Researcher: What are we starting from, and how does the nanobody sit? These are the sequences.

Target, dihydrodipicolinate reductase: MKNAFVGGLLAIMSAAPAAAQDYRPVTDKAEFLSLLAGKNLSNRLYAVNLAVSPDGTIAGTGAGWDITGTWSWQDGFFCREMSWGGDPIPYNCQLVEVAGNDMRFTIDQGAGDSASFRLR

Starting nanobody: DVQLVESGGGLVQAGGSLRLSCAASGFTFSDVNVYWGRQAPGKGREWVSGINGVYGNIAYASSVKGRFTISRDNAKNTLYLQMNNLKPEDTALYYCAKLEIRDYAPYLYWGQGTQVTVSS

Folding the sequences together gives this model.
């Protein structure tokens, strides 16, 4: 009865999927950056707030701890390496999908587990 | 196997205090990022407070800051939440959790929870 929340970029699906919205892939780097456009990725369950910057950096906080990292766009995937509160999160390339103001990241190029974030 | 067992919940009047405990087994509690979360009736689960395992820094959700105190006793492998000046809106099932980085992503493992009910 351990409740494990599975993660992509970071964190946990805390809400039911948006049943009225369909996620679509974002495979173009320019589109990805346009969707981010000065917004942060937010997940309220973990109190996560991340800035993913065009210069290839990730910075923010999660549950009061620093989150830092780097990212690049490789073959249509968001590839990142990060640290959360001193714990390394190893390099992985993720499928990015969007539904309105929600963005979903799926590890192992879309084959693994997912996490969703609100664009704020 | 990782186990997290919460206790110390109960019925208390507004303004009262409770102390929650979370006994951990199957891992060394030191150097592990740990959280308290809660789920109010009909709501999603939310983060309440956390301790960074390596650096020991502590954070609180704004709704509980100044009223709740998180602490741990590594010798007893136990996490605590001292809750003072309780309000009816603090009524929830309270869970402890640990963060695990695996398969290139962060995962949160929760216990089964302990019920806190604050009457007005």
């Amino acid at each position: 009865m351990k409740n494990a929340f599975v993660g992509g970029l970071l964190a946990i699906m805390s809400a039911a999927p948006a049943a009225a919205q369909d996620y679509r892939p974002v495979t173009d780097k320019a589109e990805f950056l346009s969707l981010l456009a000065g917004k942060n990725l937010s997940n309220r369950l973990y109190a996560v707030n991340l800035a993913v910057s065009p210069d290839g950096t990730i910075a923010g906080t999660g549950a009061g701890w620093d989150i830092t990292g780097t990212w690049s766009w490789q073959d249509g995937f968001f590839c990142r390496e990060m640290s959360w509160g001193g714990d390394p999160i190893p390099y992985n390339c993720q499928l990015v999908e969007v539904a309105g103001n929600d963005m979903r990241f799926t590890i192992d190029q879309g084959a693994g587990d997912s996490a969703s974030f609100r664009l704020r | 196997d990782v186990q997290l067992v919460e206790s110390g919940g109960g019925l208390v009047q507004a303004g009262g205090s409770l102390r929650l405990s979370c006994a951990a087994s199957g891992f060394t509690f030191s150097d592990v990022n740990v959280y308290w979360g809660r789920q109010a009736p009909g709501k999603g689960r939310e983060w309440v407070s956390g301790i960074n395992g390596v650096y020991g820094n502590i954070a609180y959700a704004s709704s509980v800051k100044g009223r709740f105190t998180i602490s741990r006793d590594n010798a007893k492998n136990t996490l605590y939440l001292q809750m003072n000046n309780l309000k009816p809106e603090d009524t929830a099932l309270y869970y402890c959790a640990k963060l695990e980085i695996r398969d290139y992503a962060p995962y949160l493992y929760w216990g089964q929870g302990t019920q806190v009910t604050v009457s007005s």

Modeller: All structures and binding effects here are computed predictions, not experimental findings. Numbering is sequential along each chain, without an antibody scheme.

The binder's CDR1 and CDR2 loops gather around target Trp65 and the stretch from Gly85 to Asp87. CDR3 lies across target Trp84, Ile89 and Ile107, while framework residues meet target Leu45 and Ala47. This design is our first incumbent, the best so far, on which mutations are made.

Researcher: What does p.Tyr107Arg, in CDR3, do to binding?

Modeller: Nothing notable; predicted binding holds steady, and the incumbent stays. Tyrosine touches target Phe5 and Val6 and hydrogen-bonds to Asp113. Arginine gives up Phe5 but forms a salt bridge with Asp113, so one polar partner seems able to replace another.

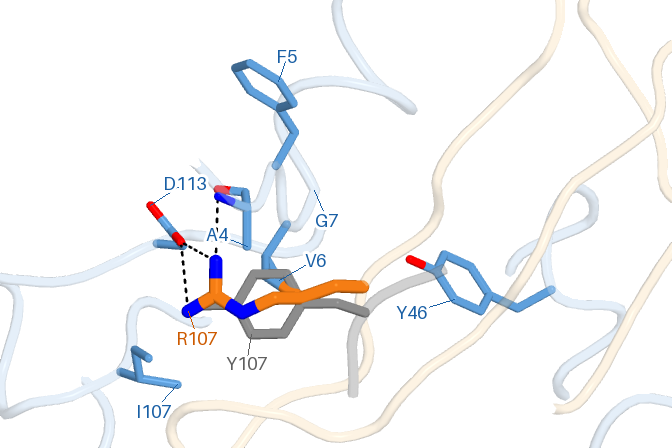
Binder p.Tyr107Arg near target Phe5, Val6 and Asp113, with the old side chain gray, the new one orange and target residues blue. Here and below, any dashes link polar atoms that lie close in one sampled model; the discussion ignores those that don't recur across predictions.

Researcher: How would you characterise the impact of p.Ile101Trp with p.Pro106Arg, both in CDR3?

Modeller: The bound state is predicted to be destabilised, so both are dropped. Binder Ile101 and Pro106 rest against target Ile89, the proline also against Leu10 and Trp84. The mutant cannot be placed reliably. Extra bulk or charge may suit this greasy patch poorly.

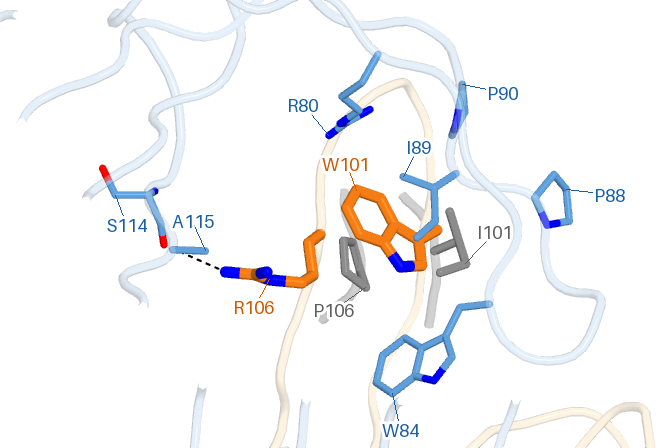
Binder p.Ile101Trp and p.Pro106Arg near target Trp84 and Ile89.

Researcher: Is binding increased, decreased or unchanged by p.Tyr104Gly in CDR3?

Modeller: Essentially unchanged in the prediction, and tyrosine stays. Glycine loses the ring's contacts with target Pro90 and Asn92 but preserves the backbone hydrogen bond to Arg80, suggesting the ring is dispensable here.

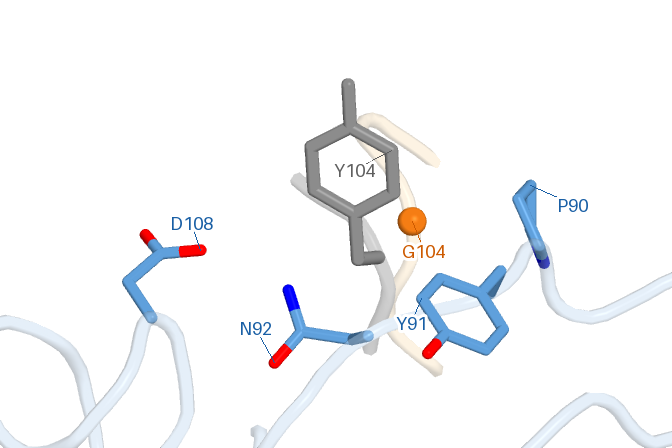
Binder p.Tyr104Gly near target Pro90 and Asn92.

Researcher: Which direction does affinity move with p.Leu99Gly in CDR3?

Modeller: Downward, as modelled, so leucine remains. It leans on target Trp84, and the glycine design has no dependable placement. Removing the side chain probably costs hydrophobic contact and may loosen the loop.

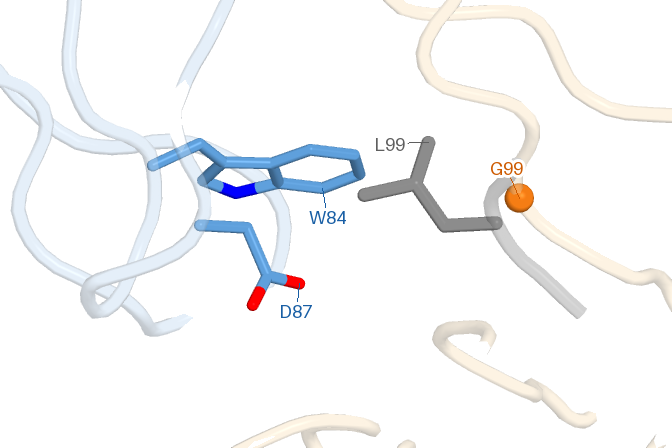
Binder p.Leu99Gly near target Trp84 and Asp87.

Researcher: Does p.Tyr35Arg in CDR1, with p.Tyr104Phe in CDR3, weaken binding?

Modeller: Yes, predicted binding is far weaker, and neither is kept. Binder Tyr35 lies against target Ala63 and Trp65, and binder Tyr104 against target Pro90 and Asn92. The new contacts are uncertain. Since position 104 tolerates glycine, I suspect the charge replacing Tyr35, though that mutation is not isolated.

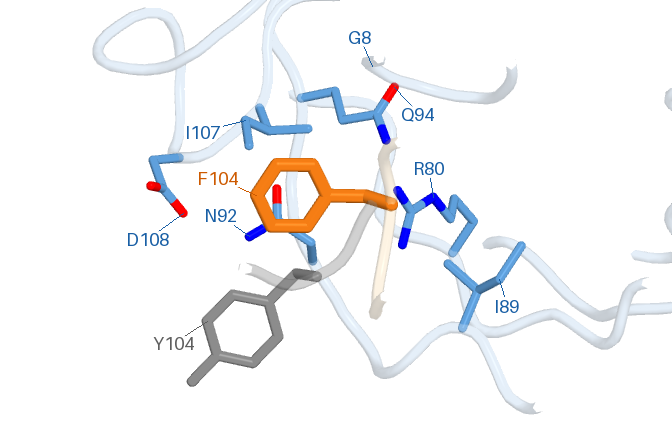
Binder p.Tyr104Phe, laid onto the earlier design's pose, near target Arg80 and Asn92.

Researcher: Would p.Tyr55Val in CDR2 tighten or loosen the grip?

Modeller: Neither, the prediction suggests, so the incumbent stands. Tyrosine covers target Gly85 and Gly86, whereas valine makes no lasting contact. That packing apparently contributes little.

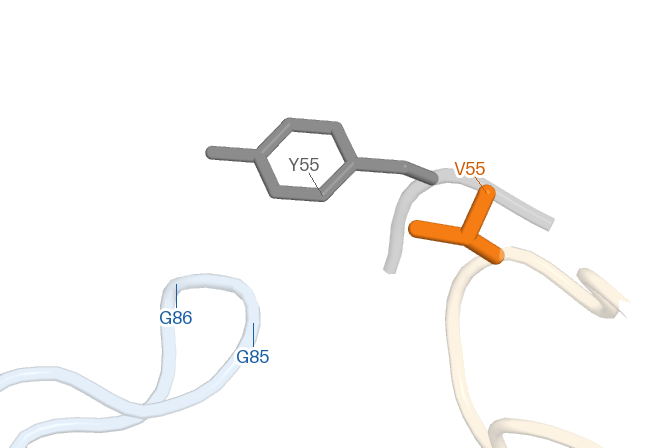
Binder p.Tyr55Val near target Gly85 and Gly86.

Researcher: What does p.Tyr107Leu do to binding?

Modeller: It weakens predicted binding and is discarded. No trustworthy pose emerges, but leucine cannot reproduce tyrosine's hydrogen bond to target Asp113. Arginine can engage that carboxylate, which may explain their different outcomes.

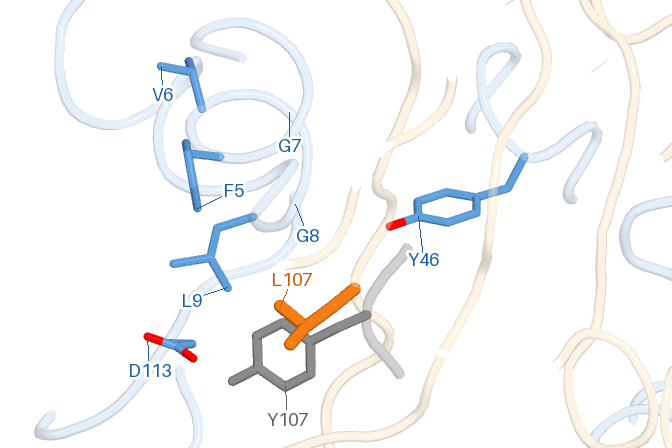
Binder p.Tyr107Leu near target Phe5, Val6 and Asp113.

Researcher: How does p.Val54His in CDR2 affect the bound state?

Modeller: The modelled complex is stabilised, making this the new incumbent. Valine has no persistent partner, while histidine hydrogen-bonds to target Asp87. A donor beside that acid plausibly explains the gain. Elsewhere, binder Tyr107 trades packing against target Val6 for Asp113.

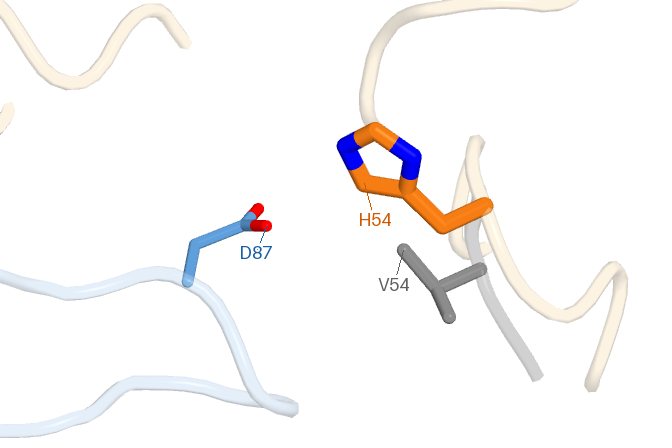
Binder p.Val54His near target Asp87.

Researcher: How would you classify binding with p.Gly50Tyr and p.Asn57Val, both in CDR2?

Modeller: Decreased, by prediction; neither carries forward. Both original residues only graze target Trp65. Valine loses touch, while tyrosine reaches target Ala63 and hydrogen-bonds to the Gly64 backbone. However, the binder shifts, and its Asn33 and Asn52 lose hydrogen bonds to target Asp87 and Gly85. The ring may need more room than the original pose allows.

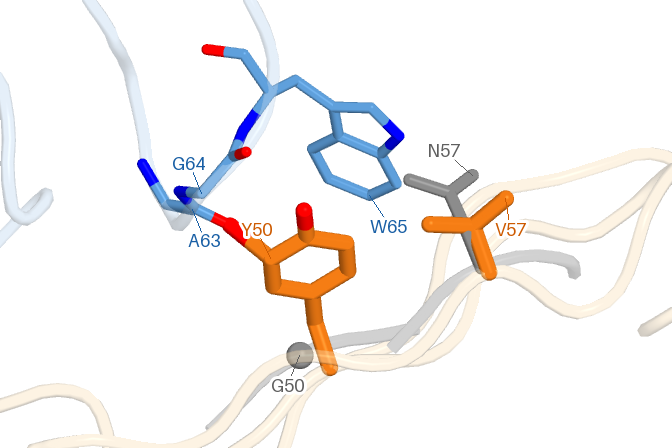
Binder p.Gly50Tyr and p.Asn57Val near target Ala63, Gly64 and Trp65.

Researcher: Which way does affinity move with p.Ala105Leu in CDR3?

Modeller: Upward, as computed, and this becomes the incumbent. Alanine touches target Met13 and Ile107; leucine touches Ile107 and Asp113. Neighbouring binder Tyr104 also gains target Tyr91 and Ile107, and binder Leu99 gains target Tyr46. The larger hydrophobic side chain probably seats CDR3 more snugly.

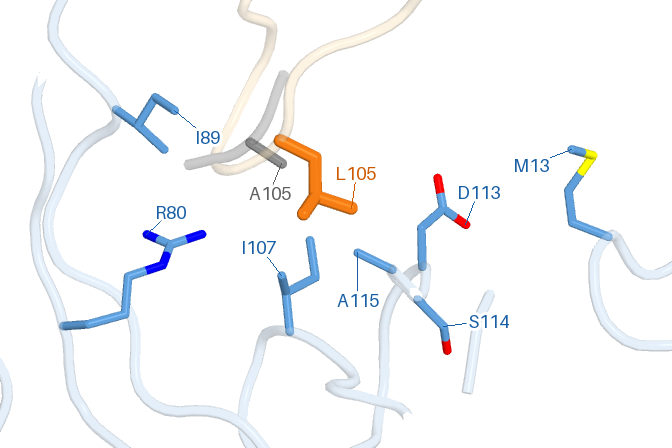
Binder p.Ala105Leu near target Met13, Ile107 and Asp113.

Researcher: Does p.Phe29Leu in CDR1, with p.Leu99Met and p.Tyr107Phe in CDR3, weaken binding?

Modeller: Yes, it is predicted to, so the incumbent holds. Position 29 has no stable contact either way. Methionine keeps target Trp84 but loses Tyr46, phenylalanine exchanges the hydrogen bond to target Asp113 for contact with Leu9, and the pose moves. Any of the three could contribute.

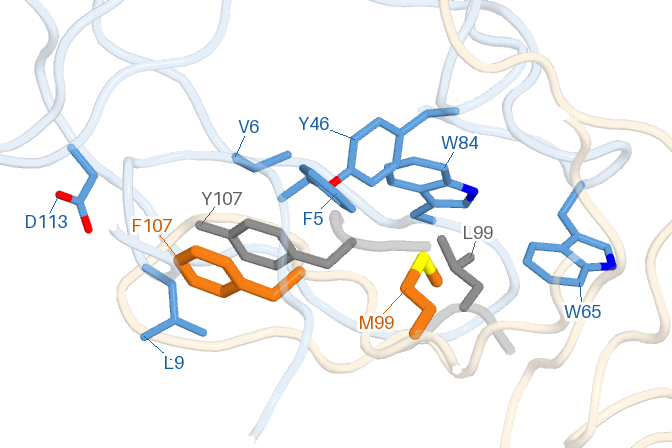
Binder p.Leu99Met and p.Tyr107Phe near target Leu9, Tyr46, Trp84 and Asp113.

Researcher: Would p.Asn33Lys in CDR1, with p.Ile101Phe and p.Leu105Ile in CDR3, tighten or loosen the grip?

Modeller: Loosen it greatly, in the prediction; all are dropped. In the incumbent, Asn33 hydrogen-bonds to target Asp87, Ile101 meets target Asp87 and Ile89, and Leu105 meets target Ile107 and Asp113. Without a credible mutant pose, the contacts cannot explain the loss.

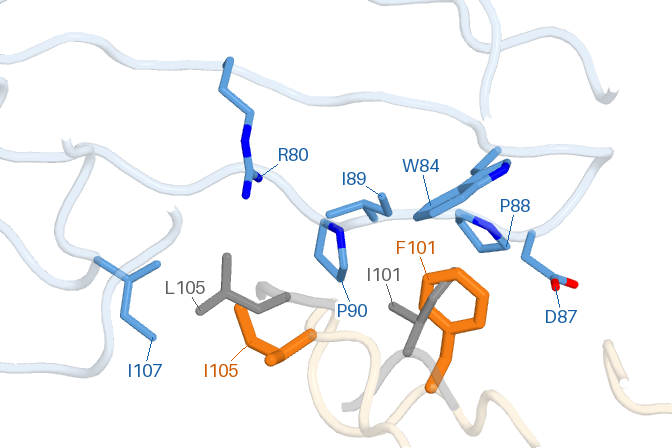
Binder p.Ile101Phe and p.Leu105Ile, laid onto the earlier design's pose, near target Asp87, Ile89 and Ile107.

Researcher: What do p.Gly53Arg in CDR2 and p.Arg102Glu in CDR3 do to binding?

Modeller: They strengthen predicted binding, and both join the incumbent. Neither original residue holds the target steadily, nor does the glutamate. The new arginine forms a salt bridge with target Asp87, although binder Tyr55 leaves target Gly85 and Gly86. Charge pairing is a plausible reason, but the mutations' effects are not separated.

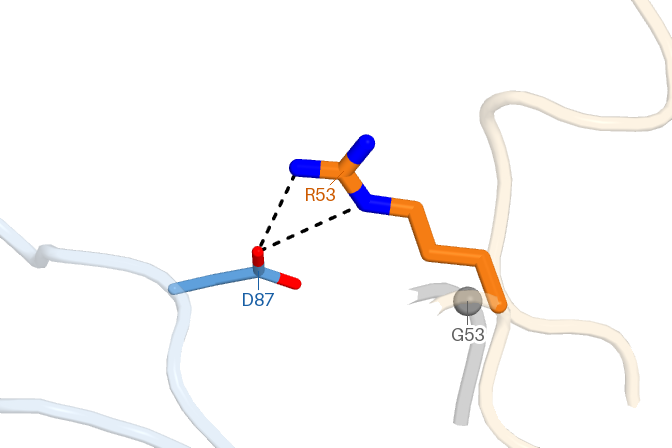
Binder p.Gly53Arg near target Asp87.

Researcher: What happens to the bound state with p.Asn33Ser, p.Asn57Ser and p.Asp103Gly, one in each CDR?

Modeller: It is predicted to be stabilised, and all three carry forward. Binder Ser33 keeps target Trp65 but gives up the hydrogen bond to Asp87. Binder Ser57 turns a glancing contact with Trp65 into a hydrogen bond. Binder Gly103 only brushes target Pro90, and the salt bridge to target Lys2 passes from binder Asp103 to Glu102. The gain belongs to the set.

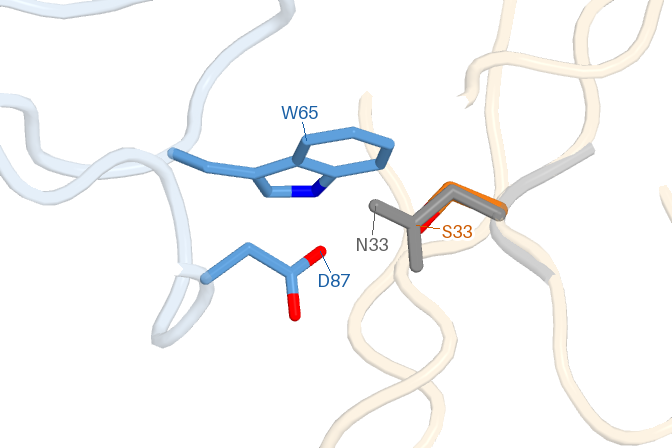
Binder p.Asn33Ser near target Trp65 and Asp87.

Researcher: Is binding increased, decreased or unchanged by p.Ile51Met in CDR2, with p.Pro106Val and p.Leu108Met in CDR3?

Modeller: Decreased, as modelled, so none stays. Position 51 skims target Trp65 either way. Valine retains target Trp84 and the backbone hydrogen bond to Tyr46, but trades Tyr46 packing for Ile89. Binder Met108 keeps its packing yet loses its own backbone bond to Tyr46. Salt bridges to target Arg44 and Lys2 also disappear, so lost polar contacts may be responsible.

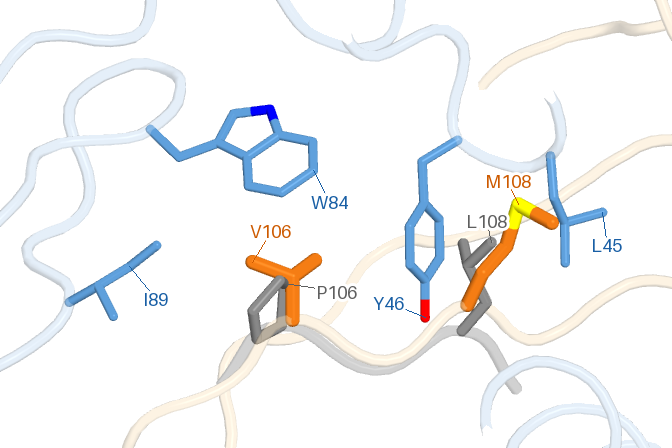
Binder p.Pro106Val and p.Leu108Met near target Leu45, Tyr46, Trp84 and Ile89.

Researcher: Where does affinity go with p.Ile51Trp, p.Arg53Lys and p.Glu102Val?

Modeller: Downward, by prediction, leaving the incumbent in place. Tryptophan still hardly reaches target Trp65, and lysine preserves the salt bridge to target Asp87. Valine cannot pair with target Lys2, which also loses binder Tyr109. Releasing Lys2 may matter, though the CDR2 mutations could too.

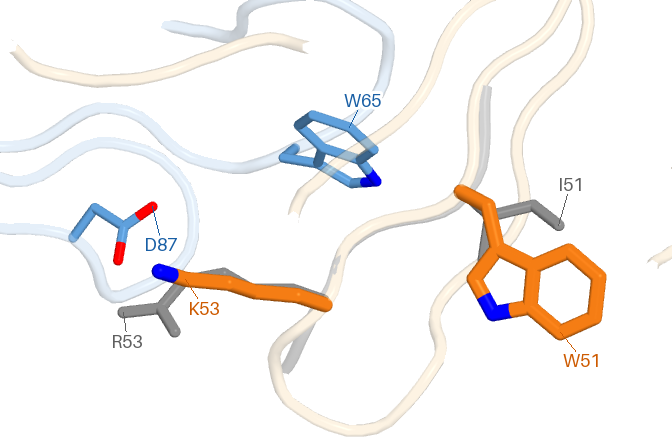
Binder p.Ile51Trp and p.Arg53Lys near target Trp65 and Asp87.

Researcher: Does p.Tyr107Phe alone weaken binding?

Modeller: Yes, computed binding falls, so tyrosine stays. Phenylalanine touches target Leu10 instead of hydrogen-bonding to Asp113. Only the hydroxyl is removed, which supports the inference that this position needs a polar link to the acid.

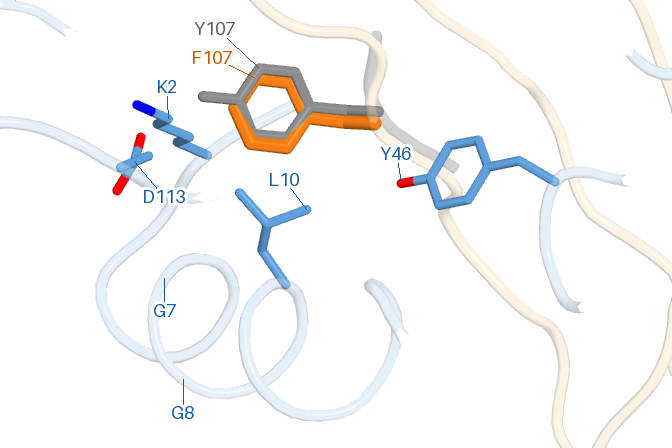
Binder p.Tyr107Phe near target Leu10 and Asp113.

Researcher: Would p.Gly50Phe, p.Ile51Phe and p.Tyr107His together tighten or loosen the grip?

Modeller: Loosen it sharply, as predicted, and none is kept. Binder Phe50 meets target Ala63 and Gly64, binder Phe51 loses the faint contact with target Trp65, and binder His107 merely grazes target Tyr46 and Asp113. The binder shifts, forming new hydrogen bonds but losing the one to target Gly85, along with its Tyr35 and Trp47 contacts to target Trp65 and Ala63. Crowding at position 50 and the missing Asp113 bond are both suspects.

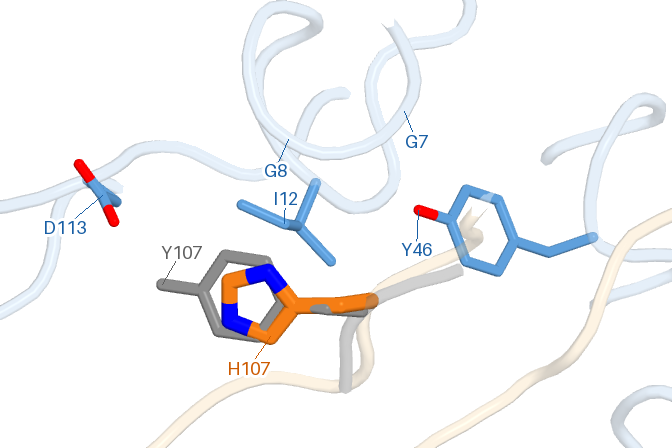
Binder p.Tyr107His near target Tyr46 and Asp113.

Researcher: Which design is best overall?

Modeller: The one carrying p.Asn33Ser, p.Gly53Arg, p.Val54His, p.Asn57Ser, p.Arg102Glu, p.Asp103Gly and p.Ala105Leu. It is predicted to bind far better than the start, with moderate confidence in its interface.

Its sequence: DVQLVESGGGLVQAGGSLRLSCAASGFTFSDVSVYWGRQAPGKGREWVSGINRHYGSIAYASSVKGRFTISRDNAKNTLYLQMNNLKPEDTALYYCAKLEIEGYLPYLYWGQGTQVTVSS

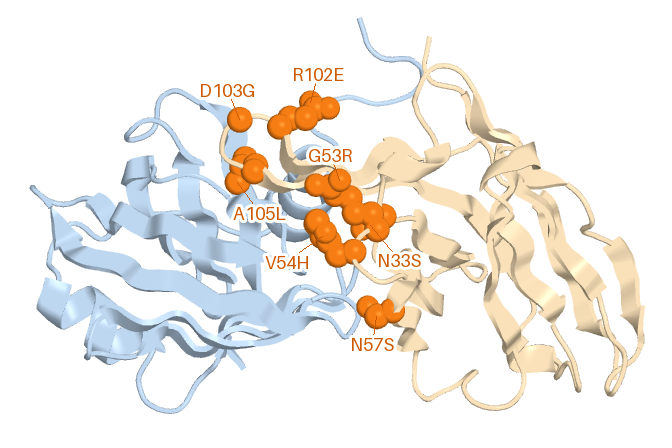
The whole final complex, with the target pale blue, the binder pale orange and side chains that differ from the start as orange spheres.

Researcher: What does this target want from a binder?

Modeller: The predictions favour hydrophobic packing bordered by polar partners. Keep the binder's aromatic Tyr35 against target Ala63 and Trp65, its nonpolar Leu99, Ile101 and Pro106 over target Trp84 and Ile89, and its Leu105 against target Ile107. Offer target Asp87 a hydrogen bond from binder His54, and target Asp113 tyrosine or arginine at binder position 107.

With support only from combined mutations, they also favour a positive residue at binder position 53 for target Asp87, an acid at 102 for target Lys2, and small serines at 33 and 57 beside target Trp65. The binder's rings at 55 and 104 appear less important.

Avoid stripping the side chain from binder position 99 or making 107 purely hydrophobic. More tentatively, avoid arginine at 35 or 106 and bulky aromatics at 50 or 101.